Q: A tryptophan on a helix, beside a stretch of strands and loops, marks this site on a gamma-butyrobetaine hydroxylase-like N-terminal domain-containing protein from Hyphomicrobiales. The binder is a nanobody, numbered sequentially rather than by an antibody scheme.

The target: MSEIWPTELSVSPDRRTLSVTFTDGARFALPAERMRVLSPSAEVQGHGPGQKITVPGKRDVAIRAVQPTGNYAVRIAFDDGHDTGIFTWTYLRQLGEEGEALFAAYEAELAEKGLSRDPGSPGDFGFPLSPGSCR

The starting nanobody: QVQLAESGGGLVQPGGSLRLSCSASGGIDKFFYTGWYRQAPGKQRELVASIFSLRRPFTNYADSVKGRFTISRDNVEKRVYLEMNNLKPEDTAVYYCNANSFSGEYWGQGTQVTVSS

How do they meet?

A: Every structure and outcome here is computed, with no experimental backing. In the binder's CDR1, F32 and Y33 rest against target P68. In CDR2, F52 covers a largely hydrophobic patch, F58 lies beside it, and R55 forms a salt bridge with target E8. In CDR3, F102 meets that tryptophan, target W89. Framework Y37 hydrogen-bonds to target Q67. This design is the initial incumbent, meaning the best so far, and each trial mutates whichever nanobody holds that place.

Q: Is F102M a predicted improvement over the incumbent?

A: No, it's a large step backward. Binder F102 lies against target P6, T7, E8, L9 and W89, whereas the methionine variant cannot be placed with confidence. Methionine is also hydrophobic, so this surface probably needs the broad, rigid face of a ring.

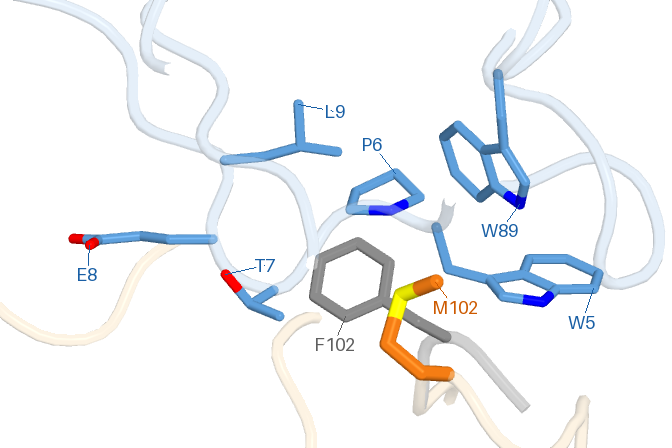
F102M laid onto the earlier design's pose, with the old side chain gray, the new one orange, and target residues including P6, L9 and W89 blue. Only one of the repeated predictions is pictured each time, with dashes for its possible hydrogen bonds; the text counts only contacts that most of the models share.

Q: Is Y33K with S103G an improvement or a regression?

A: A severe predicted regression. Binder Y33 sits against target Q67 and P68, while S103 in CDR3 only grazes target N71. The variant has no reliable binding position. Losing an aromatic ring against proline is a plausible cause, though the mutations aren't separated.

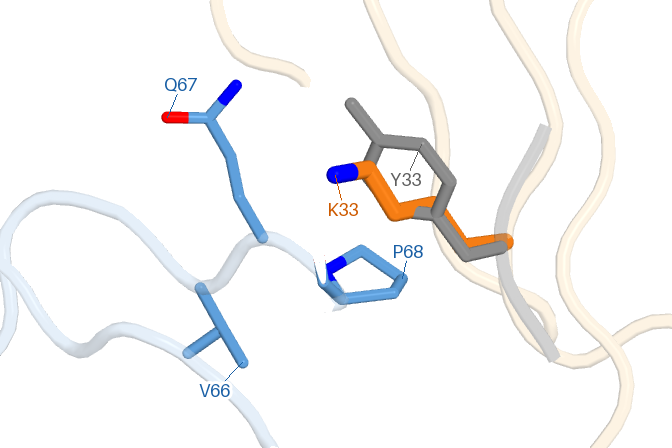
Y33K laid onto the earlier design's pose, near target V66, Q67 and P68.

Q: With F58L and S103K, does the binder become less sticky?

A: No, it's predicted to become stickier, and both mutations enter the incumbent. Binder L58 keeps the phenylalanine's contacts with target R15 and A65 but gives up V11, I63 and R64. Binder K103 reaches target W5, where serine only brushes N71. Lysine's long chain suits a tryptophan face, which may help, but either mutation could be responsible.

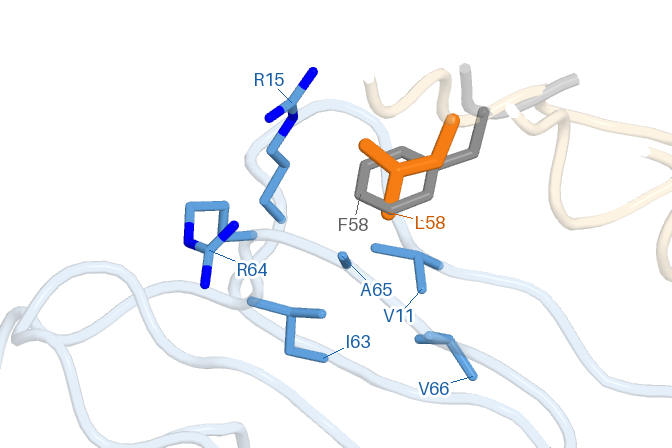
F58L among target V11, R15, I63, R64 and A65.

Q: Suppose someone swaps in L58S and F102Y. Is that an upgrade?

A: No, a predicted downgrade. Binder Y102 retains the ring's contacts and adds a hydrogen bond to the backbone of target L9, and the backbone of binder K103 gains one to target N71. However, binder S58 loses target A65 and scarcely reaches R15. The lost nonpolar contact may outweigh the new bonds.

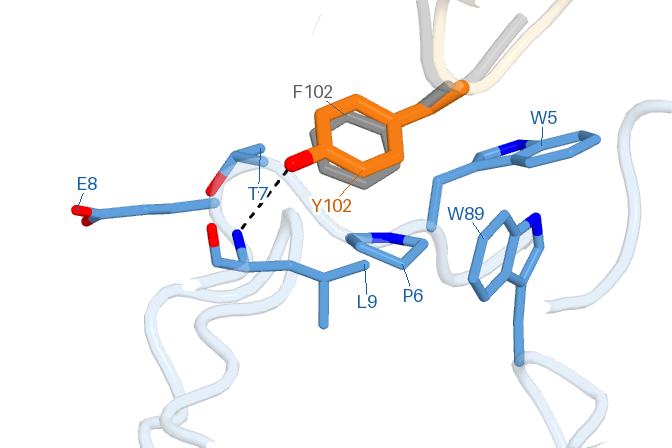
F102Y beside target P6, L9 and W89.

Q: Are F52N and L58D together predicted to strengthen or weaken binding?

A: To weaken it greatly. Binder F52 covers target L9, S10, V11, L18 and V66, with binder L58 against target R15 and A65. With both replaced, no dependable arrangement emerges. Small polar groups probably cover this surface poorly, even with a target arginine near the aspartate.

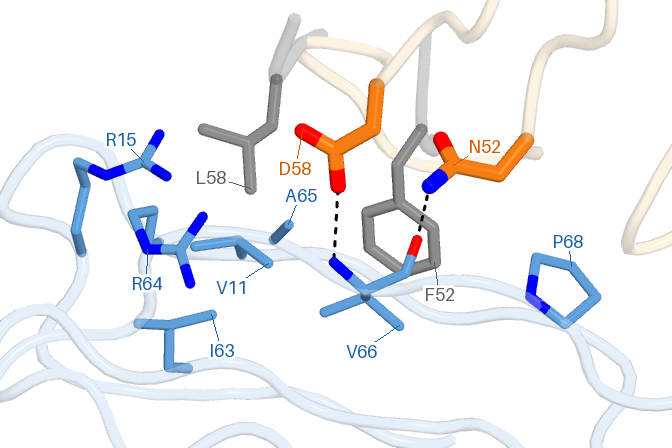
F52N and L58D near target V11, R15, A65 and V66.

Q: Does S53K with R56T improve on the incumbent?

A: No, the prediction is a step backward. In CDR2, S53 leans on target S10 and R56 on target P13, and neither replacement keeps a lasting contact. That looser hold on the edge of the site may explain the decline.

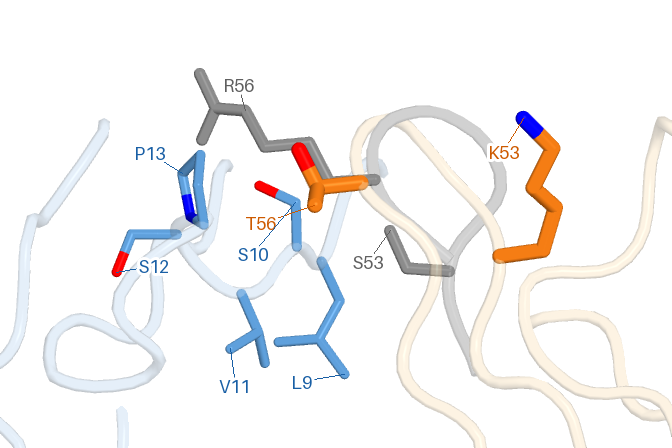
S53K and R56T along target L9 through P13.

Q: Is F52Q alone an improvement or a regression?

A: A large predicted regression. Where the ring sits on target L9, V11, L18 and V66, glutamine leaves the nanobody with no convincing placement. This isolates binder position 52, and suggests that an amide cannot replace a hydrocarbon against leucines and valines, whose side chains offer no hydrogen bonds.

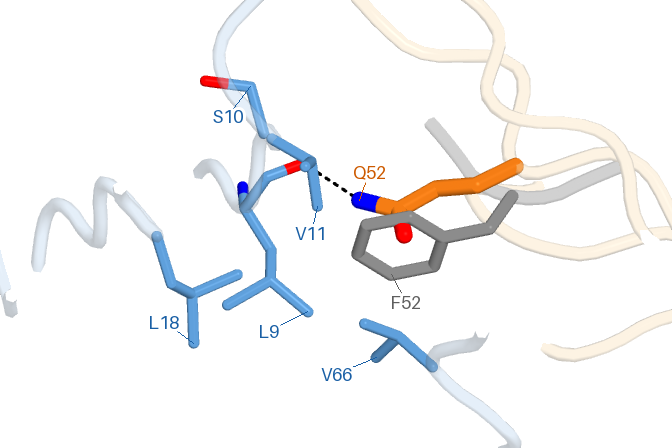
F52Q facing target L9, V11, L18 and V66.

Q: With Y33W and F52L, does the binder become less sticky?

A: No, it's predicted to be about equally sticky, so the incumbent stays. Binder L52 keeps only target V11 and V66, while binder W33 retains target Q67 and P68 and hydrogen-bonds to the V66 backbone. Binder L58 also gains target V11, and the backbone of binder F102 bonds to target W5. Gains may offset losses, or leucine may simply be hydrophobic enough.

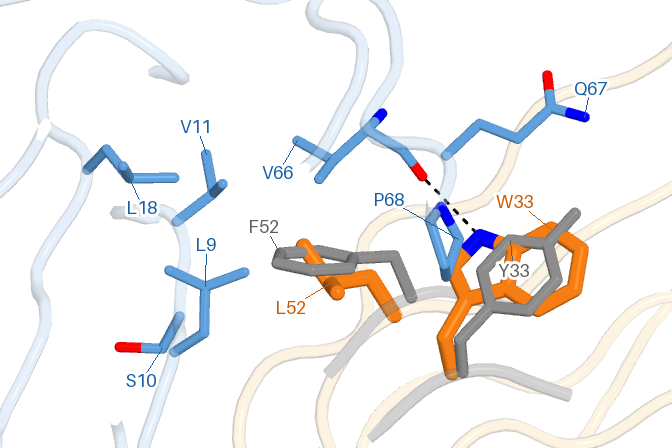
Y33W and F52L beside target V11, V66, Q67 and P68.

Q: Suppose those positions take Y33S and F52Y instead. Is that an upgrade?

A: No, a steep predicted downgrade. The incumbent's rings cover target P68 and the patch around V11, but the variant's position is uncertain. Serine removes a ring, and tyrosine may push a hydroxyl into nonpolar surroundings. Either could do the damage.

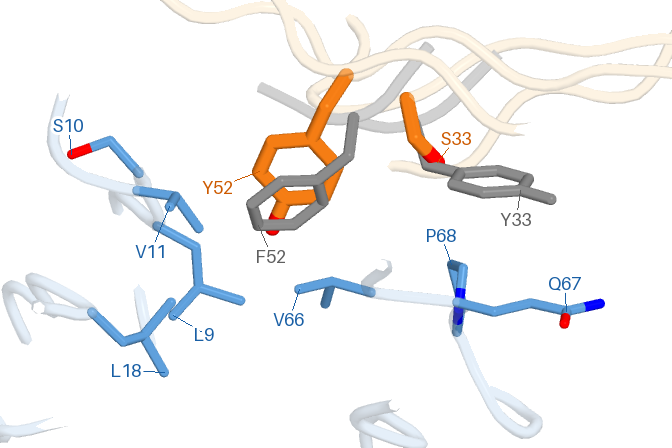
Y33S and F52Y laid onto the earlier design's pose, near target V11, V66 and P68.

Q: Is L58D with F102I predicted to strengthen or weaken binding?

A: To weaken it sharply. Binder L58's contact with target R15 and A65, and binder F102's with the surface around target W89, give way to no trustworthy fit. Aspartate is costly to bury, and isoleucine, like methionine, lacks a flat face, so both are suspects.

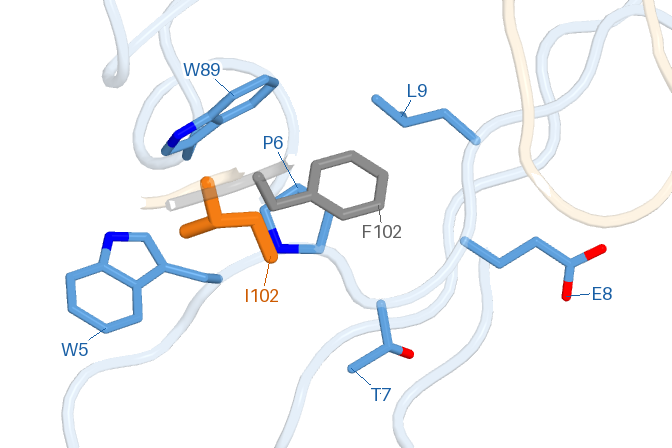
F102I near target P6, L9 and W89.

Q: Is F32T an improvement over the incumbent?

A: No, it's a predicted step backward. Binder F32 spans target L9 and P68, whereas threonine just skims L9. Binder F52 also loses target S10, and binder F102 loses target T7 and E8. The ring at 32 therefore seems to help seat the other aromatic residues.

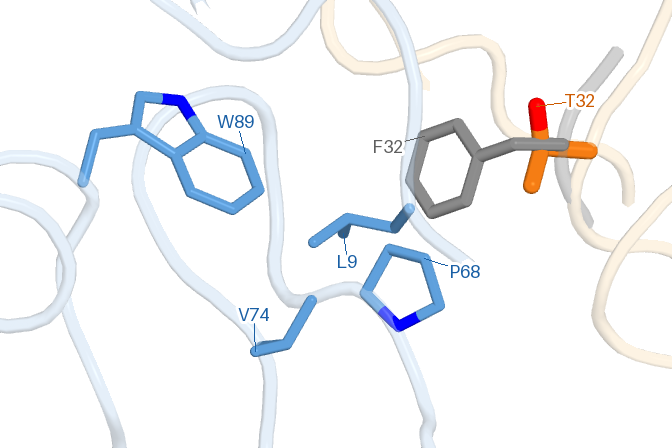
F32T among target L9, P68, V74 and W89.

Q: Is F52G with F102Y an improvement or a regression?

A: A major predicted regression. Glycine removes the side chain covering target V11, L18 and V66, and the complex is too uncertain to assign new contacts. Binder Y102 still sits against target W89 when paired with L58S, so F52G is the likelier cause.

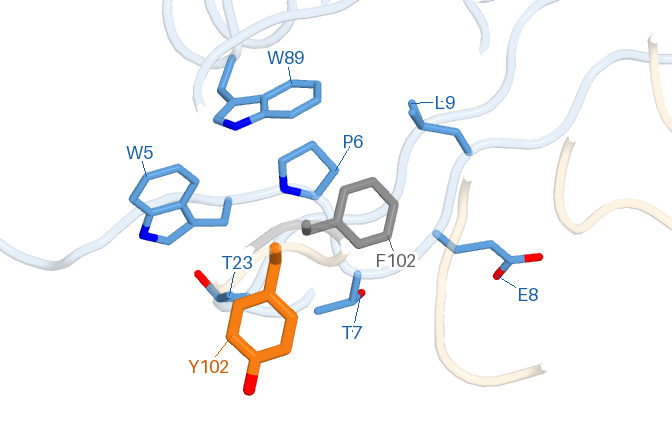
F102Y with target W5, P6, L9 and W89.

Q: With R56N and G104N, does the binder become less sticky?

A: No, it's modelled as stickier, and both mutations carry forward. Binder N56 keeps arginine's contact with target P13 and adds a hydrogen bond to the V11 backbone. In CDR3, N104 only grazes target N71, as glycine does. A short amide suits exposed backbone, but the pairing leaves the credit unsettled.

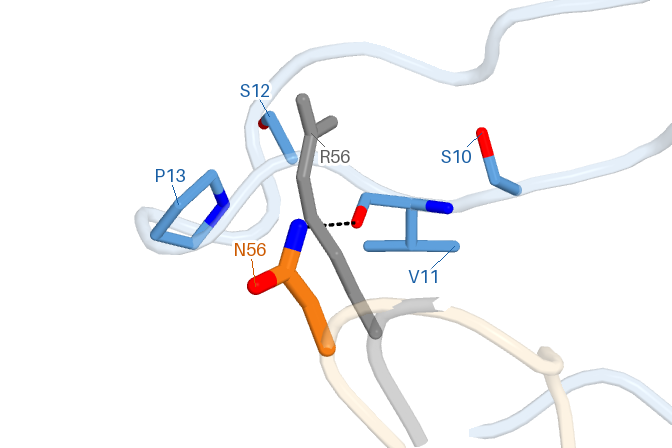
R56N beside target S10, V11, S12 and P13.

Q: Suppose someone swaps in F32Y. Is that an upgrade?

A: Yes, a predicted upgrade, and it joins the incumbent. Binder Y32 holds the same contacts with target L9 and P68 and extends to V74. The gain belongs to this mutation alone, probably because the hydroxyl adds reach while preserving the ring's fit.

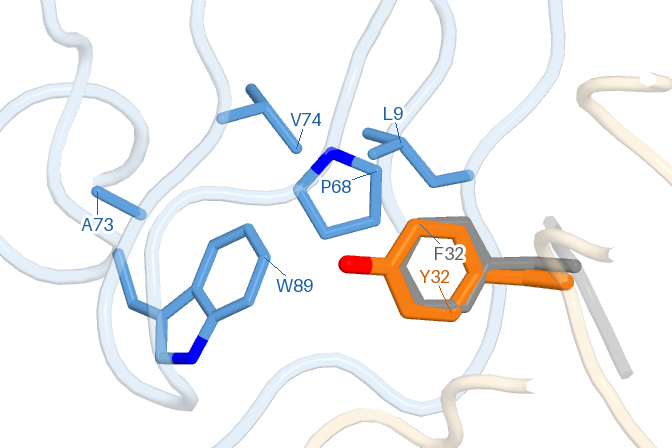
F32Y among target L9, P68 and V74.

Q: Is Y32W with N104G predicted to strengthen or weaken binding?

A: To weaken it. Binder W32 keeps target L9, P68 and V74 and adds W89, but binder Y37 loses its hydrogen bond to target Q67. Binder G104 also drops the faint contact with target N71. The bulkier ring may shift the nanobody, although the return to glycine could matter too.

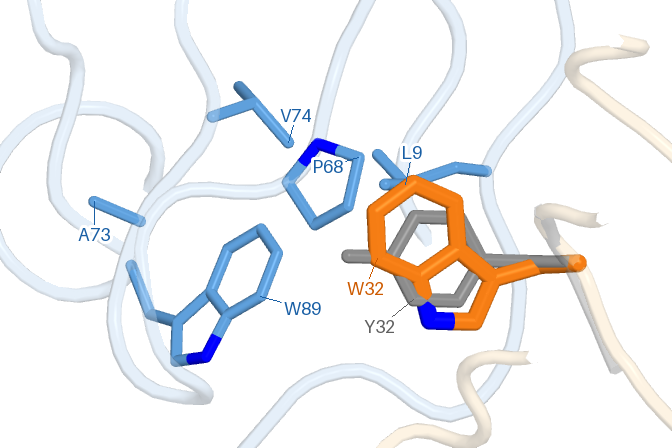
Y32W near target L9, P68, V74 and W89.

Q: Does F52L with N104S improve on the incumbent?

A: No, it's predicted to be on par, and neither is kept. Of phenylalanine's patch, binder L52 retains only target V66, while binder S104 brushes target N71 much as asparagine does. The contacts don't explain why so little changes, but leucine again appears tolerable at 52.

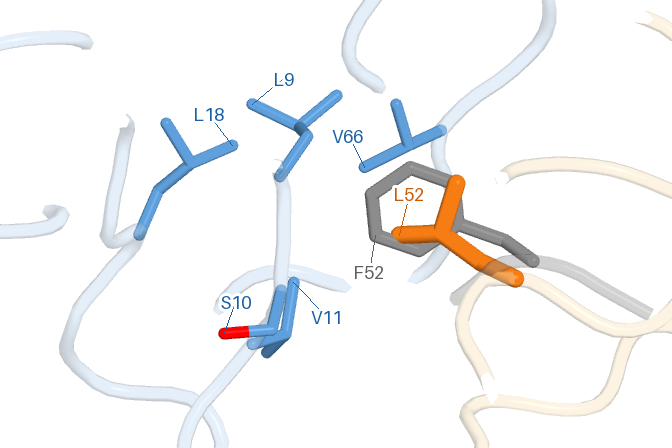
F52L facing target L9, V11, L18 and V66.

Q: Is S53G an improvement or a regression?

A: Neither; predicted binding is about level, and serine stays. In this incumbent, binder S53 only lightly touches target L9, S10 and V11, and glycine still skims L9. The side chain appears to contribute little here.

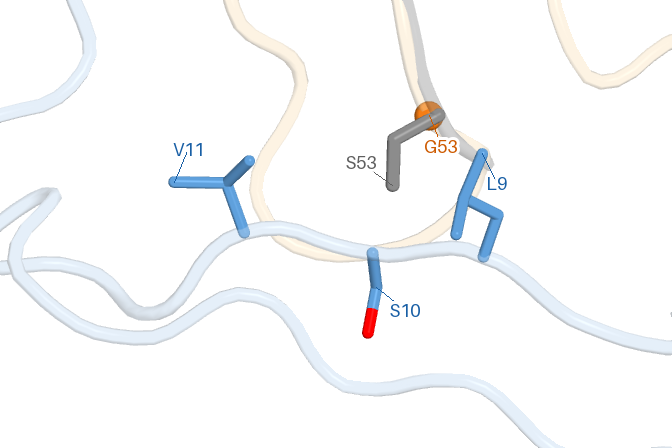
S53G alongside target L9, S10 and V11.

Q: With Y33W and N100F, does the binder become less sticky?

A: No, it's expected to be about as sticky, so the incumbent stands. Binder W33 keeps target Q67 and P68 and again bonds to the V66 backbone. In CDR3, F100 rests on target P68 as asparagine does. Meanwhile, binder Y37 loses its bond to target Q67 and framework N60 leaves target A65, possibly cancelling any gain.

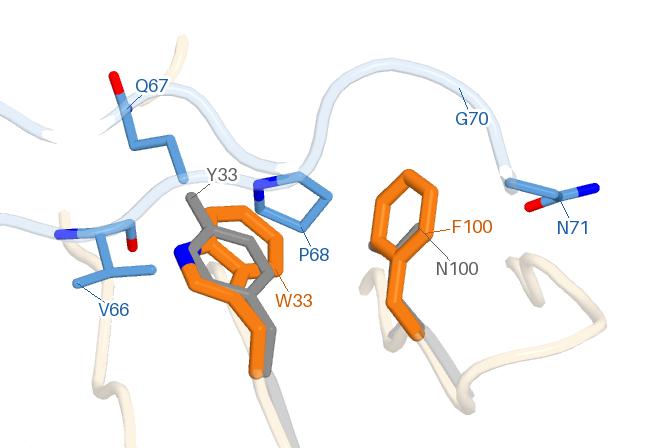
Y33W and N100F around target V66, Q67 and P68.

Q: Which design comes out best overall?

A: The one carrying F32Y, R56N, F58L, S103K and G104N. Its interface is confidently modelled, and its predicted binding is far better than the starting design's.

Its sequence: QVQLAESGGGLVQPGGSLRLSCSASGGIDKFYYTGWYRQAPGKQRELVASIFSLRNPLTNYADSVKGRFTISRDNVEKRVYLEMNNLKPEDTAVYYCNANSFKNEYWGQGTQVTVSS

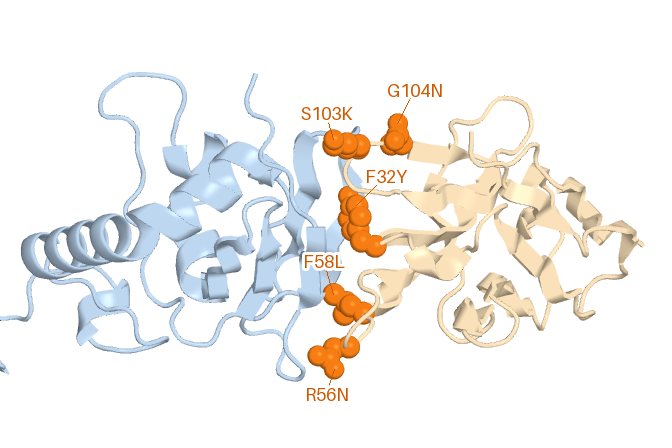
The whole final complex, with the target pale blue, the binder pale orange, and side chains that differ from the start as orange spheres.

Q: What does this target want from a binder?

A: The predictions favor a hydrophobic core formed by binder positions 32, 52 and 102 around target L9. Position 102 does best with phenylalanine against target W89. Position 52 needs a sizable nonpolar side chain over target V11 and V66: phenylalanine, or leucine in the combinations tried. Position 32 prefers tyrosine, which reaches target V74. Beside it, position 33 suits tyrosine or tryptophan against target Q67 and P68.

Around that core, the favored binder has L58 against target R15 and A65, K103 against target W5, and N56 against target P13. Each arrives with a partner mutation, so its separate worth is uncertain, and N56's hydrogen bond is absent from the final model. The design also keeps the bond from Y37 to target Q67 and the salt bridge from R55 to target E8.

The predictions argue against polar residues or glycine at binder position 52, and against removing the ring at 32 or 102. Evidence from paired mutations also discourages serine or aspartate at 58, lysine or serine at 33, and tryptophan at 32. An added hydrogen bond or a larger ring brings no predicted benefit in the variants that give up established contacts elsewhere.